Side-chain swaps in a minibinder against a CarD-like protein

The target is the CarD-like/TRCF RNAP-interacting domain-containing protein from a Caldilineaceae bacterium.

Target sequence: MQFAVGENVVHPSHGAGQIIDIEKQELVSGFHQYYVIEFAGKRLTIRVPERRVKDLGMRNVMSQKRYETVLNTLRSLPGQLPKNFKERRQVVAEMINSGVPKRIAEAVRDLTWRRRAAHLTKADSEQLSEGRERLIAEMSLARECEMAEARLEIDEALSTAVAAKAKEEDIAA

Starting binder: MVEITFETRKEKEVVKELMKYIWKSGEDAIIEVQEIDDELSTIKVIAPKKLEKEIRKIAKKYQ

The predicted pose of the binder on its target:
């Protein structure tokens, strides 16, 4: 058994949640254990067979050290995303779908800059929202704080990055 | 409150669409998922009756 009740985990498709129960279900092939995961802020409960946890790539939420790395990434100078819509969609999708918090943070930072400097398509805005929601949920559980507190911290970090990039572009002009 | 249960091979997509609709509606609803294997999941949605038609429409799209 890999997780215990009360542990904060990340489901690759649905983001961060908490193990609230471990259920035994009697099936024809014998007893099977299920993790019951509640995703705060979503009104979503998912029952995952214990045997699928490894193959799914489920993990605990980030450590405090990784938390600080994510904040530093969010504060850092934004990169340029591809101008071509199709290429940009693919690059951002790969970053968010990696499930790696640092990569998700880079996508969120770079899309936030693009929103300021140019225009987000509807698809861009949906990806930004998805990336933000994933970071907010995981980071709030990692610090055991309110989602509003994590959101504020993330937005302050992004504001720093955007301000730095805007200043750089003004000097270069 | 009504319960709508269905099976799907597109769990991520249907959960995302249901949550988007429920959020937009402003109503209190619950989504429960039982993941069965790599592809198949059972979805149960518990929601106010006024949402039933649209939830069934979304469910049908992903069945």
């Amino acid at each position: 058994m890999q997780f215990a009740v009360g542990e904060n985990v990340v489901h690759p498709s649905h983001g961060a949640g908490q193990i609230i129960d471990i259920e035994k279900q009697e099936l024809v092939s014998g007893f099977h254990q299920y993790y019951v995961i509640e995703f705060a802020g979503k009104r979503l409960t998912i029952r995952v067979p214990e045997r699928r946890v490894k193959d799914l790539g489920m993990r605990n939420v980030m450590s405090q050290k990784r938390y600080e790395t994510v904040l530093n990434t969010l504060r850092s100078l934004p990169g340029q995303l591809p101008k071509n819509f199709k290429e940009r969609r693919q690059v951002v999708a790969e970053m968010i779908n990696s499930g790696v918090p640092k990569r998700i943070a880079e996508a969120v930072r770079d899309l936030t800059w693009r929103r300021r400097a140019a225009h987000l398509t509807k698809a861009d805005s949906e990806q930004l929202s998805e990336g933000r929601e994933r970071l907010i949920a995981e980071m709030s559980l990692a610090r055991e704080c309110e989602m509003a507190e994590a959101r504020l911290e993330i937005d302050e970090a992004l504001s720093t990055a955007v301000a730095a990039k805007a200043k750089e572009e003004d000097i270069a002009a | 409150m009504v319960e709508i249960t269905f099976e799907t091979r597109k769990e991520k997509e249907v959960v995302k669409e249901l949550m988007k609709y429920i959020w937009k509606s402003g109503e209190d609803a619950i989504i429960e998922v039982q993941e069965i294997d790599d592809e198949l999941s059972t979805i149960k949605v518990i929601a106010p009756k006024k949402l039933e038609k649209e939830i069934r429409k979304i469910a049908k799209k992903y069945q």

All structures and changes in binding described here are computed predictions, with no measurement behind them.

1. I30->H is predicted to strengthen binding. On the binder's second strand, I30 only grazes target R43. Histidine rests against target R43 and L44 and hydrogen bonds to T45 and the backbone of K42 and R43. A ring that can both pack and hydrogen bond seems to suit this partly polar edge, outweighing the loss of two hydrogen bonds, from binder Q34 to target Y34 and from the binder's D37 backbone to target R52. The swap is carried forward.

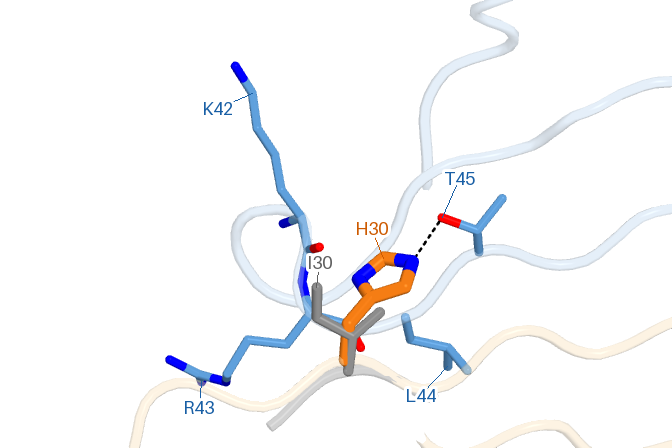
Binder I30->H, with the old side chain in gray, the new one in orange, and target K42, R43, L44 and T45 in blue. Throughout, dashed lines are the polar contacts of just the one model drawn; the text counts only contacts that most of the models share.

2. V33->F gives a large predicted loss against the best design so far. Binder V33 pairs its backbone with target T45 and R47 while its side chain sits on I46. Phenylalanine keeps all this and reaches target H14, but nearby binder E35 loses its hold on target H11, I46 and the R47 backbone. The ring probably needs more room than the site offers and displaces the end of the strand.

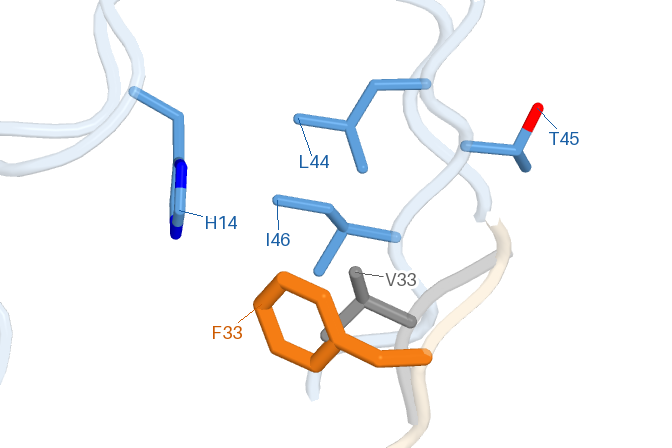
Binder V33->F beside target H14, L44, T45 and I46.

3. With V15->T, predicted binding is weaker. Both side chains reach from the binder's first helix to target H14 and L44, so the contacts alone don't explain it. Threonine has nearly valine's shape, and the likely cost is a hydroxyl placed where a methyl group is preferred.

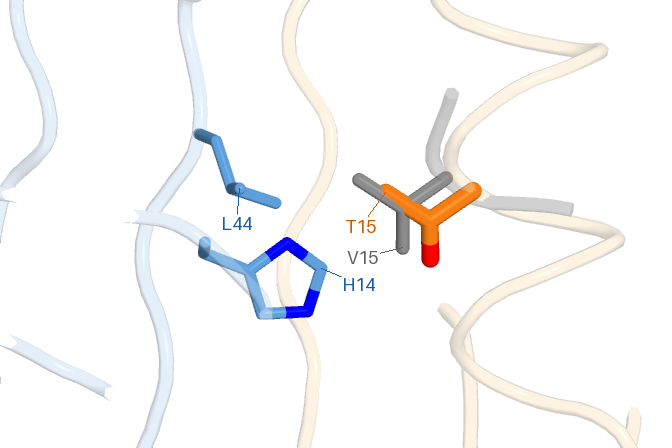
Binder V15->T with target H14 and L44.

4. D37->L leaves predicted binding about the same. In the binder loop after the second strand, aspartate has only marginal contact with target R52, whereas leucine lies against target F31. The new hydrophobic contact brings no clear benefit, and D37 stays.

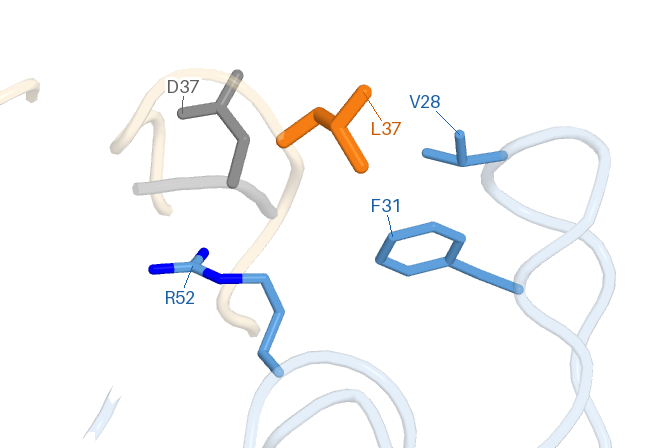
Binder D37->L near target V28, F31 and R52.

5. I31->R + E32->W + V33->A is predicted to weaken binding greatly. The binder shifts to a different pose, giving up the backbone hydrogen bonds from its I31 and V33 to target R43, T45 and R47, along with the salt bridge from its E32 to target R47. Instead, binder R31 makes a backbone hydrogen bond to target H14, A33 meets target L44, and W32 hardly engages. Rewriting three consecutive residues apparently undoes the strand pairing, though no single swap can be blamed.

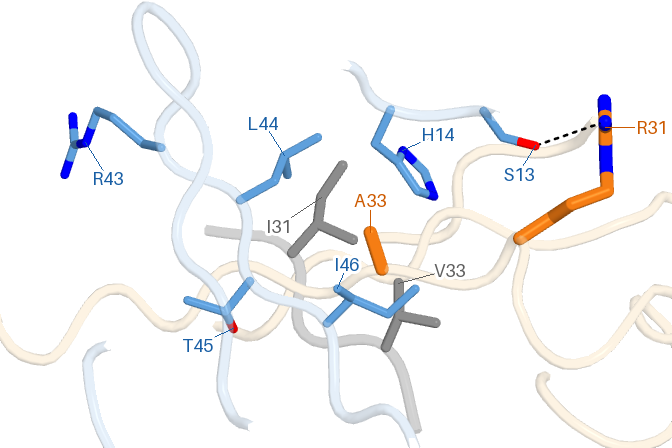
Binder V33->A and I31->R among target S13, H14, R43, L44, T45 and I46.

6. M19->L + W23->R + T42->E produces a predicted gain. On the binder's first helix, M19 and W23 only skim the target. Now L19 nestles against target K42, and R23 forms a salt bridge with target E133. Binder position 42, on the third strand, has no lasting contact before or after, and binder H30 loses its hydrogen bond to the target's R43 backbone. The two new helix contacts are a plausible explanation, but this mutant cannot separate the contributions. All three swaps join H30 in the best design so far.

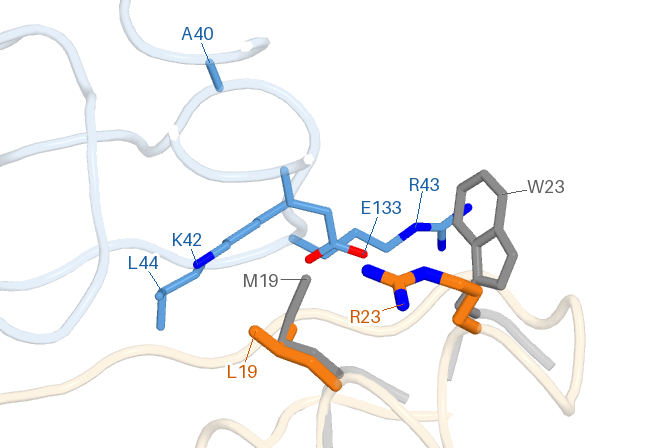
Binder M19->L and W23->R with target A40, K42, R43, L44 and E133.

7. D38->E makes no appreciable difference to predicted binding. The binder's loop aspartate forms a salt bridge with target R52, while the longer glutamate simply leans on it, and binder E35 loses its own bridge to that arginine. The added packing may offset the lost charge pairs. The swap is not kept.

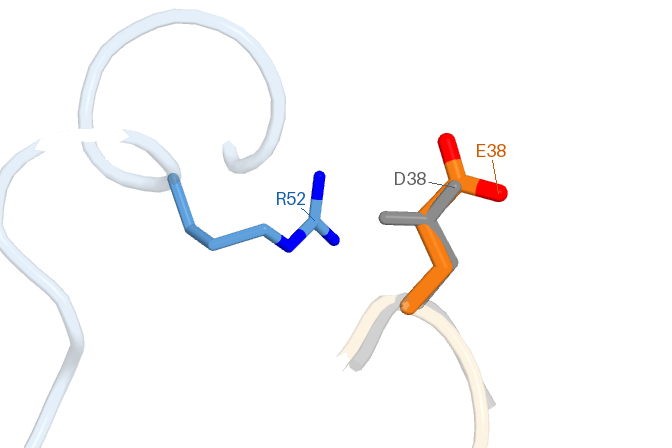
Binder D38->E next to target R52.

8. For K16->L + R23->H + H30->F, predicted binding is weaker. The salt bridges from binder K16 and R23 to target E130 and E133 disappear, and the binder docks differently. Its L16 has no stable partner, H23 lies on target Q25, L27 and Y34, and F30 sits against target V48, P49, R52 and L56. Removing two positive charges and a hydrogen-bonding ring together probably leaves less to specify the original placement.

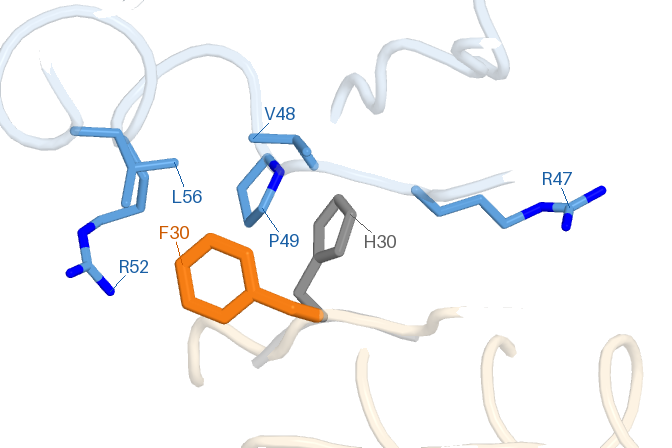
Binder H30->F, with the old binder overlaid on the new pose, near target R47, V48, P49, R52 and L56.

9. E27->Y + H30->S + V33->M brings a large predicted loss. The pose changes here too. Binder S30 lacks histidine's packing on target R43 and L44 and its hydrogen bond to T45. Binder M33 keeps the backbone pairing with target T45 but loses R47 and I46, and the binder's loop position 27 has little contact either way. The two strand swaps are therefore the likelier causes, although neither is tested alone.

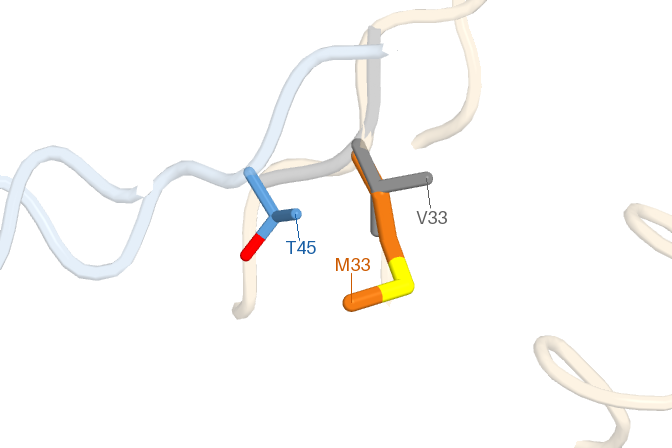
Binder V33->M by target T45, with the old binder superimposed on the new pose.

10. V33->Y is predicted to weaken binding sharply. Tyrosine preserves the backbone pairing and the contact with target I46, and adds both packing and a hydrogen bond to target H14. Binder E35 also picks up target Y34 and P49. However, binder E11 and E35 lose their hydrogen bonds to target H14 and H11, respectively, and binder K16 loses its bridge to target E130. As with phenylalanine, a bulky ring seems to gain local contacts at its neighbors' expense.

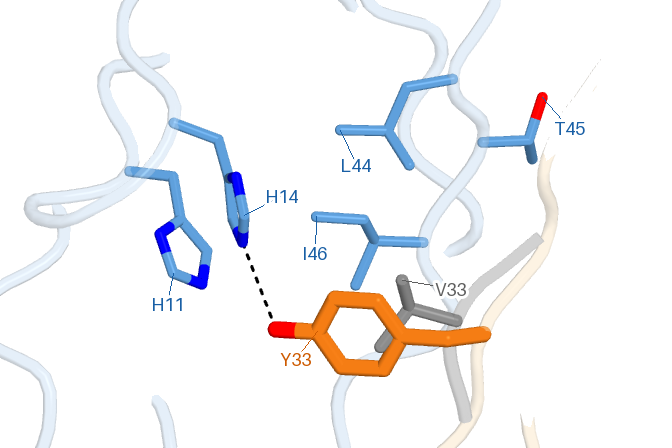
Binder V33->Y amid target H11, H14, L44, T45 and I46.

11. With R23->L + E35->D + D37->R, predicted binding is much weaker. Binder D35 retains the backbone pairing with target R47 and the bridge to R52, but trades H11 and I46 for P49. Binder L23 cannot bridge to target E133, and binder R37 loses the backbone hydrogen bond to target R52. Binder I36 and D38 also let go of target R51 and R52. The shorter acid and a positive charge near these arginines may both loosen the loop.

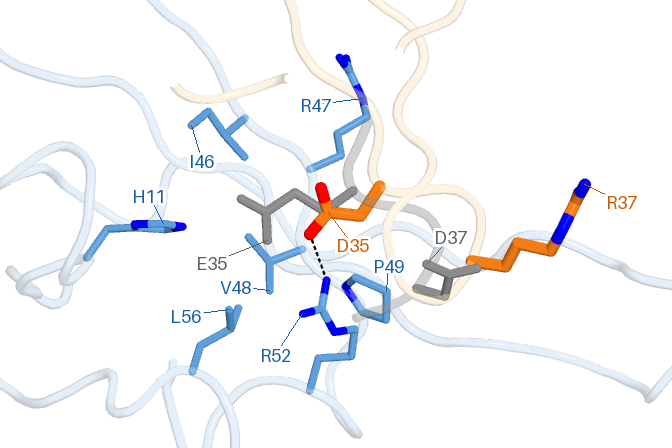
Binder E35->D and D37->R with target H11, I46, R47, V48, P49, R52 and L56.

12. R23->K leaves predicted binding essentially unchanged. Lysine only brushes target E133, where arginine makes a salt bridge, while binder L19 gains contact with target L44. Either that bridge contributes little or the extra packing compensates. The binder keeps R23.

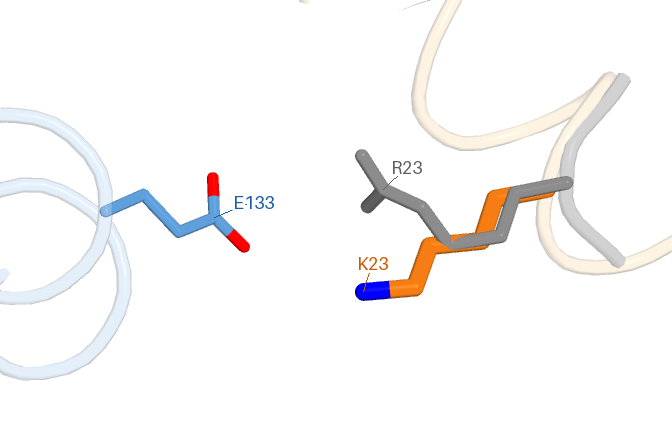
Binder R23->K opposite target E133.

13. E11->D + D28->E + E35->D causes a large predicted loss, although every charge is conserved. Binder D11 no longer hydrogen bonds to target H14, and binder D35 again exchanges target H11 and I46 for P49. Binder E28 maintains the bridge to target R43. Elsewhere, binder H30 regains its bond to the target's R43 backbone, and binder I36 loses target R51. The shortened acids probably cannot reach the two target histidines, though their effects are not isolated.

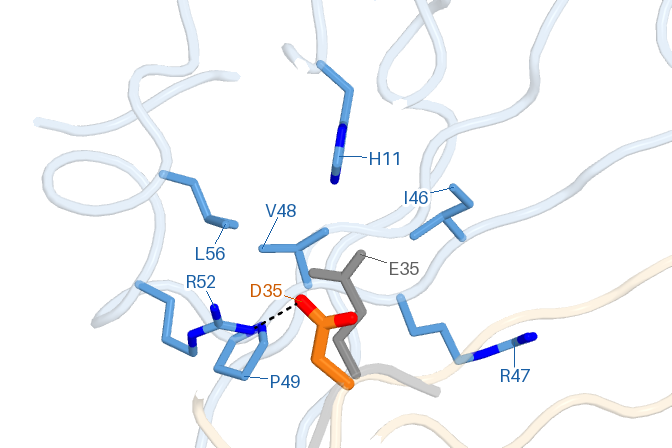
Binder E35->D alongside target H11, I46, R47, V48, P49, R52 and L56.

14. V33->D makes predicted binding far weaker. The binder adopts another pose, in which D33 pairs with and rests on target T45, without valine's contacts to I46 and R47. Aspartate is a poor strand former and is costly to bury against a hydrophobic side chain, and either property could explain the result.

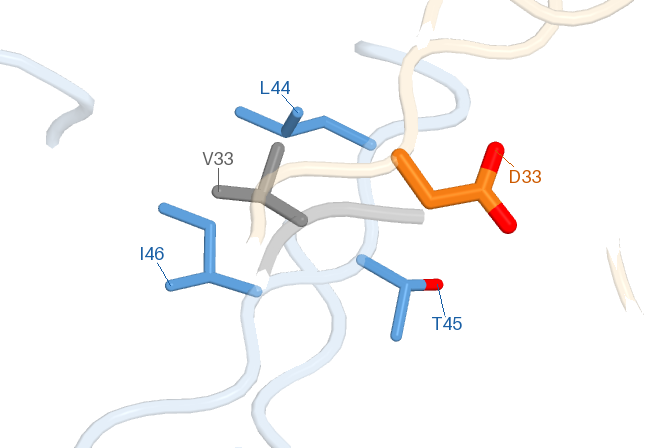
Binder V33->D with target L44, T45 and I46.

15. A29->K is predicted to weaken binding. At this binder loop position, alanine and lysine both make only glancing contact with target R43, and binder E35 gains packing against target V48. These contacts don't account for the loss, though repulsion between the lysine and target R43 is possible.

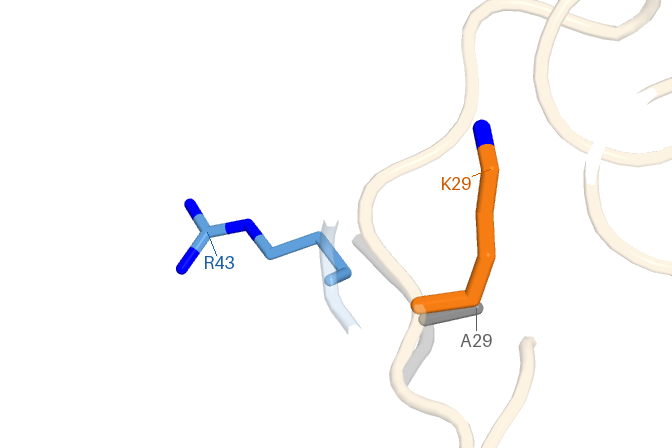
Binder A29->K near target R43.

16. K16->Y + E32->A + E35->H results in a predicted loss. The three binder positions give up salt bridges to target E130, R47 and R52, respectively. Binder H35 stays paired with the target's R47 backbone but exchanges H11 and I46 for Y34, V48 and P49, and binder I36 loses its bond to target R51. New contacts from binder Q34 to target Y34, and from binder D38 to target R51 and R52, apparently fail to make up the difference.

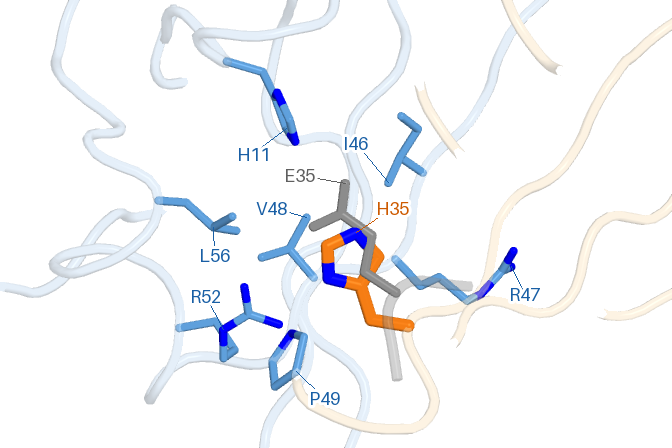
Binder E35->H among target H11, I46, R47, V48, P49, R52 and L56.

The best design overall is mutant 6, which carries I30->H + M19->L + W23->R + T42->E and is predicted to bind much more strongly than the starting binder.

Final binder: MVEITFETRKEKEVVKELLKYIRKSGEDAHIEVQEIDDELSEIKVIAPKKLEKEIRKIAKKYQ

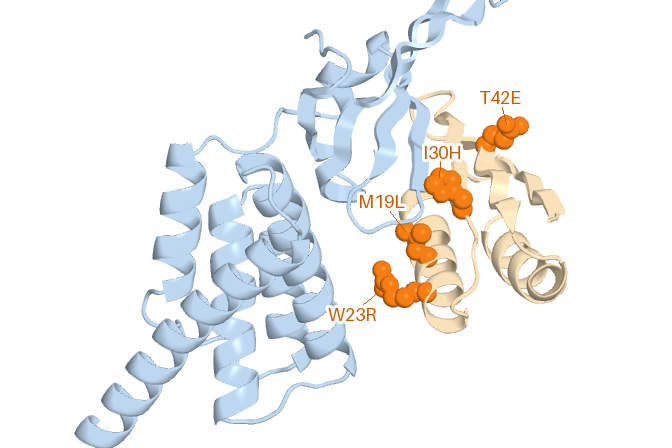
The final complex, with the target in pale blue, the binder in pale orange and the side chains that differ from the start as orange spheres.

For this target, the predictions favor a binder strand that pairs with the backbone of target R43, T45 and R47 through binder I31, V33 and E35. Position 33 does best with compact, hydrophobic valine, while position 30 benefits from histidine's mix of packing and hydrogen bonding. Full-length glutamate appears to suit binder positions 11 and 35, where it reaches target H14 and H11. Acids at binder positions 28, 32, 35 and 38 complement target R43, R47 and R52.

On the binder helix, the predictions favor nonpolar V15 against target H14 and L44. The best design also places L19 against target K42, and K16 and R23 opposite target E130 and E133, with lysine serving about equally at 23. The binder loop tolerates leucine at 37 or glutamate at 38. The predictions argue against an aromatic or aspartate at binder position 33, threonine at 15, lysine at 29, and combinations that shorten the key glutamates, remove several salt bridges or rewrite the pairing strand.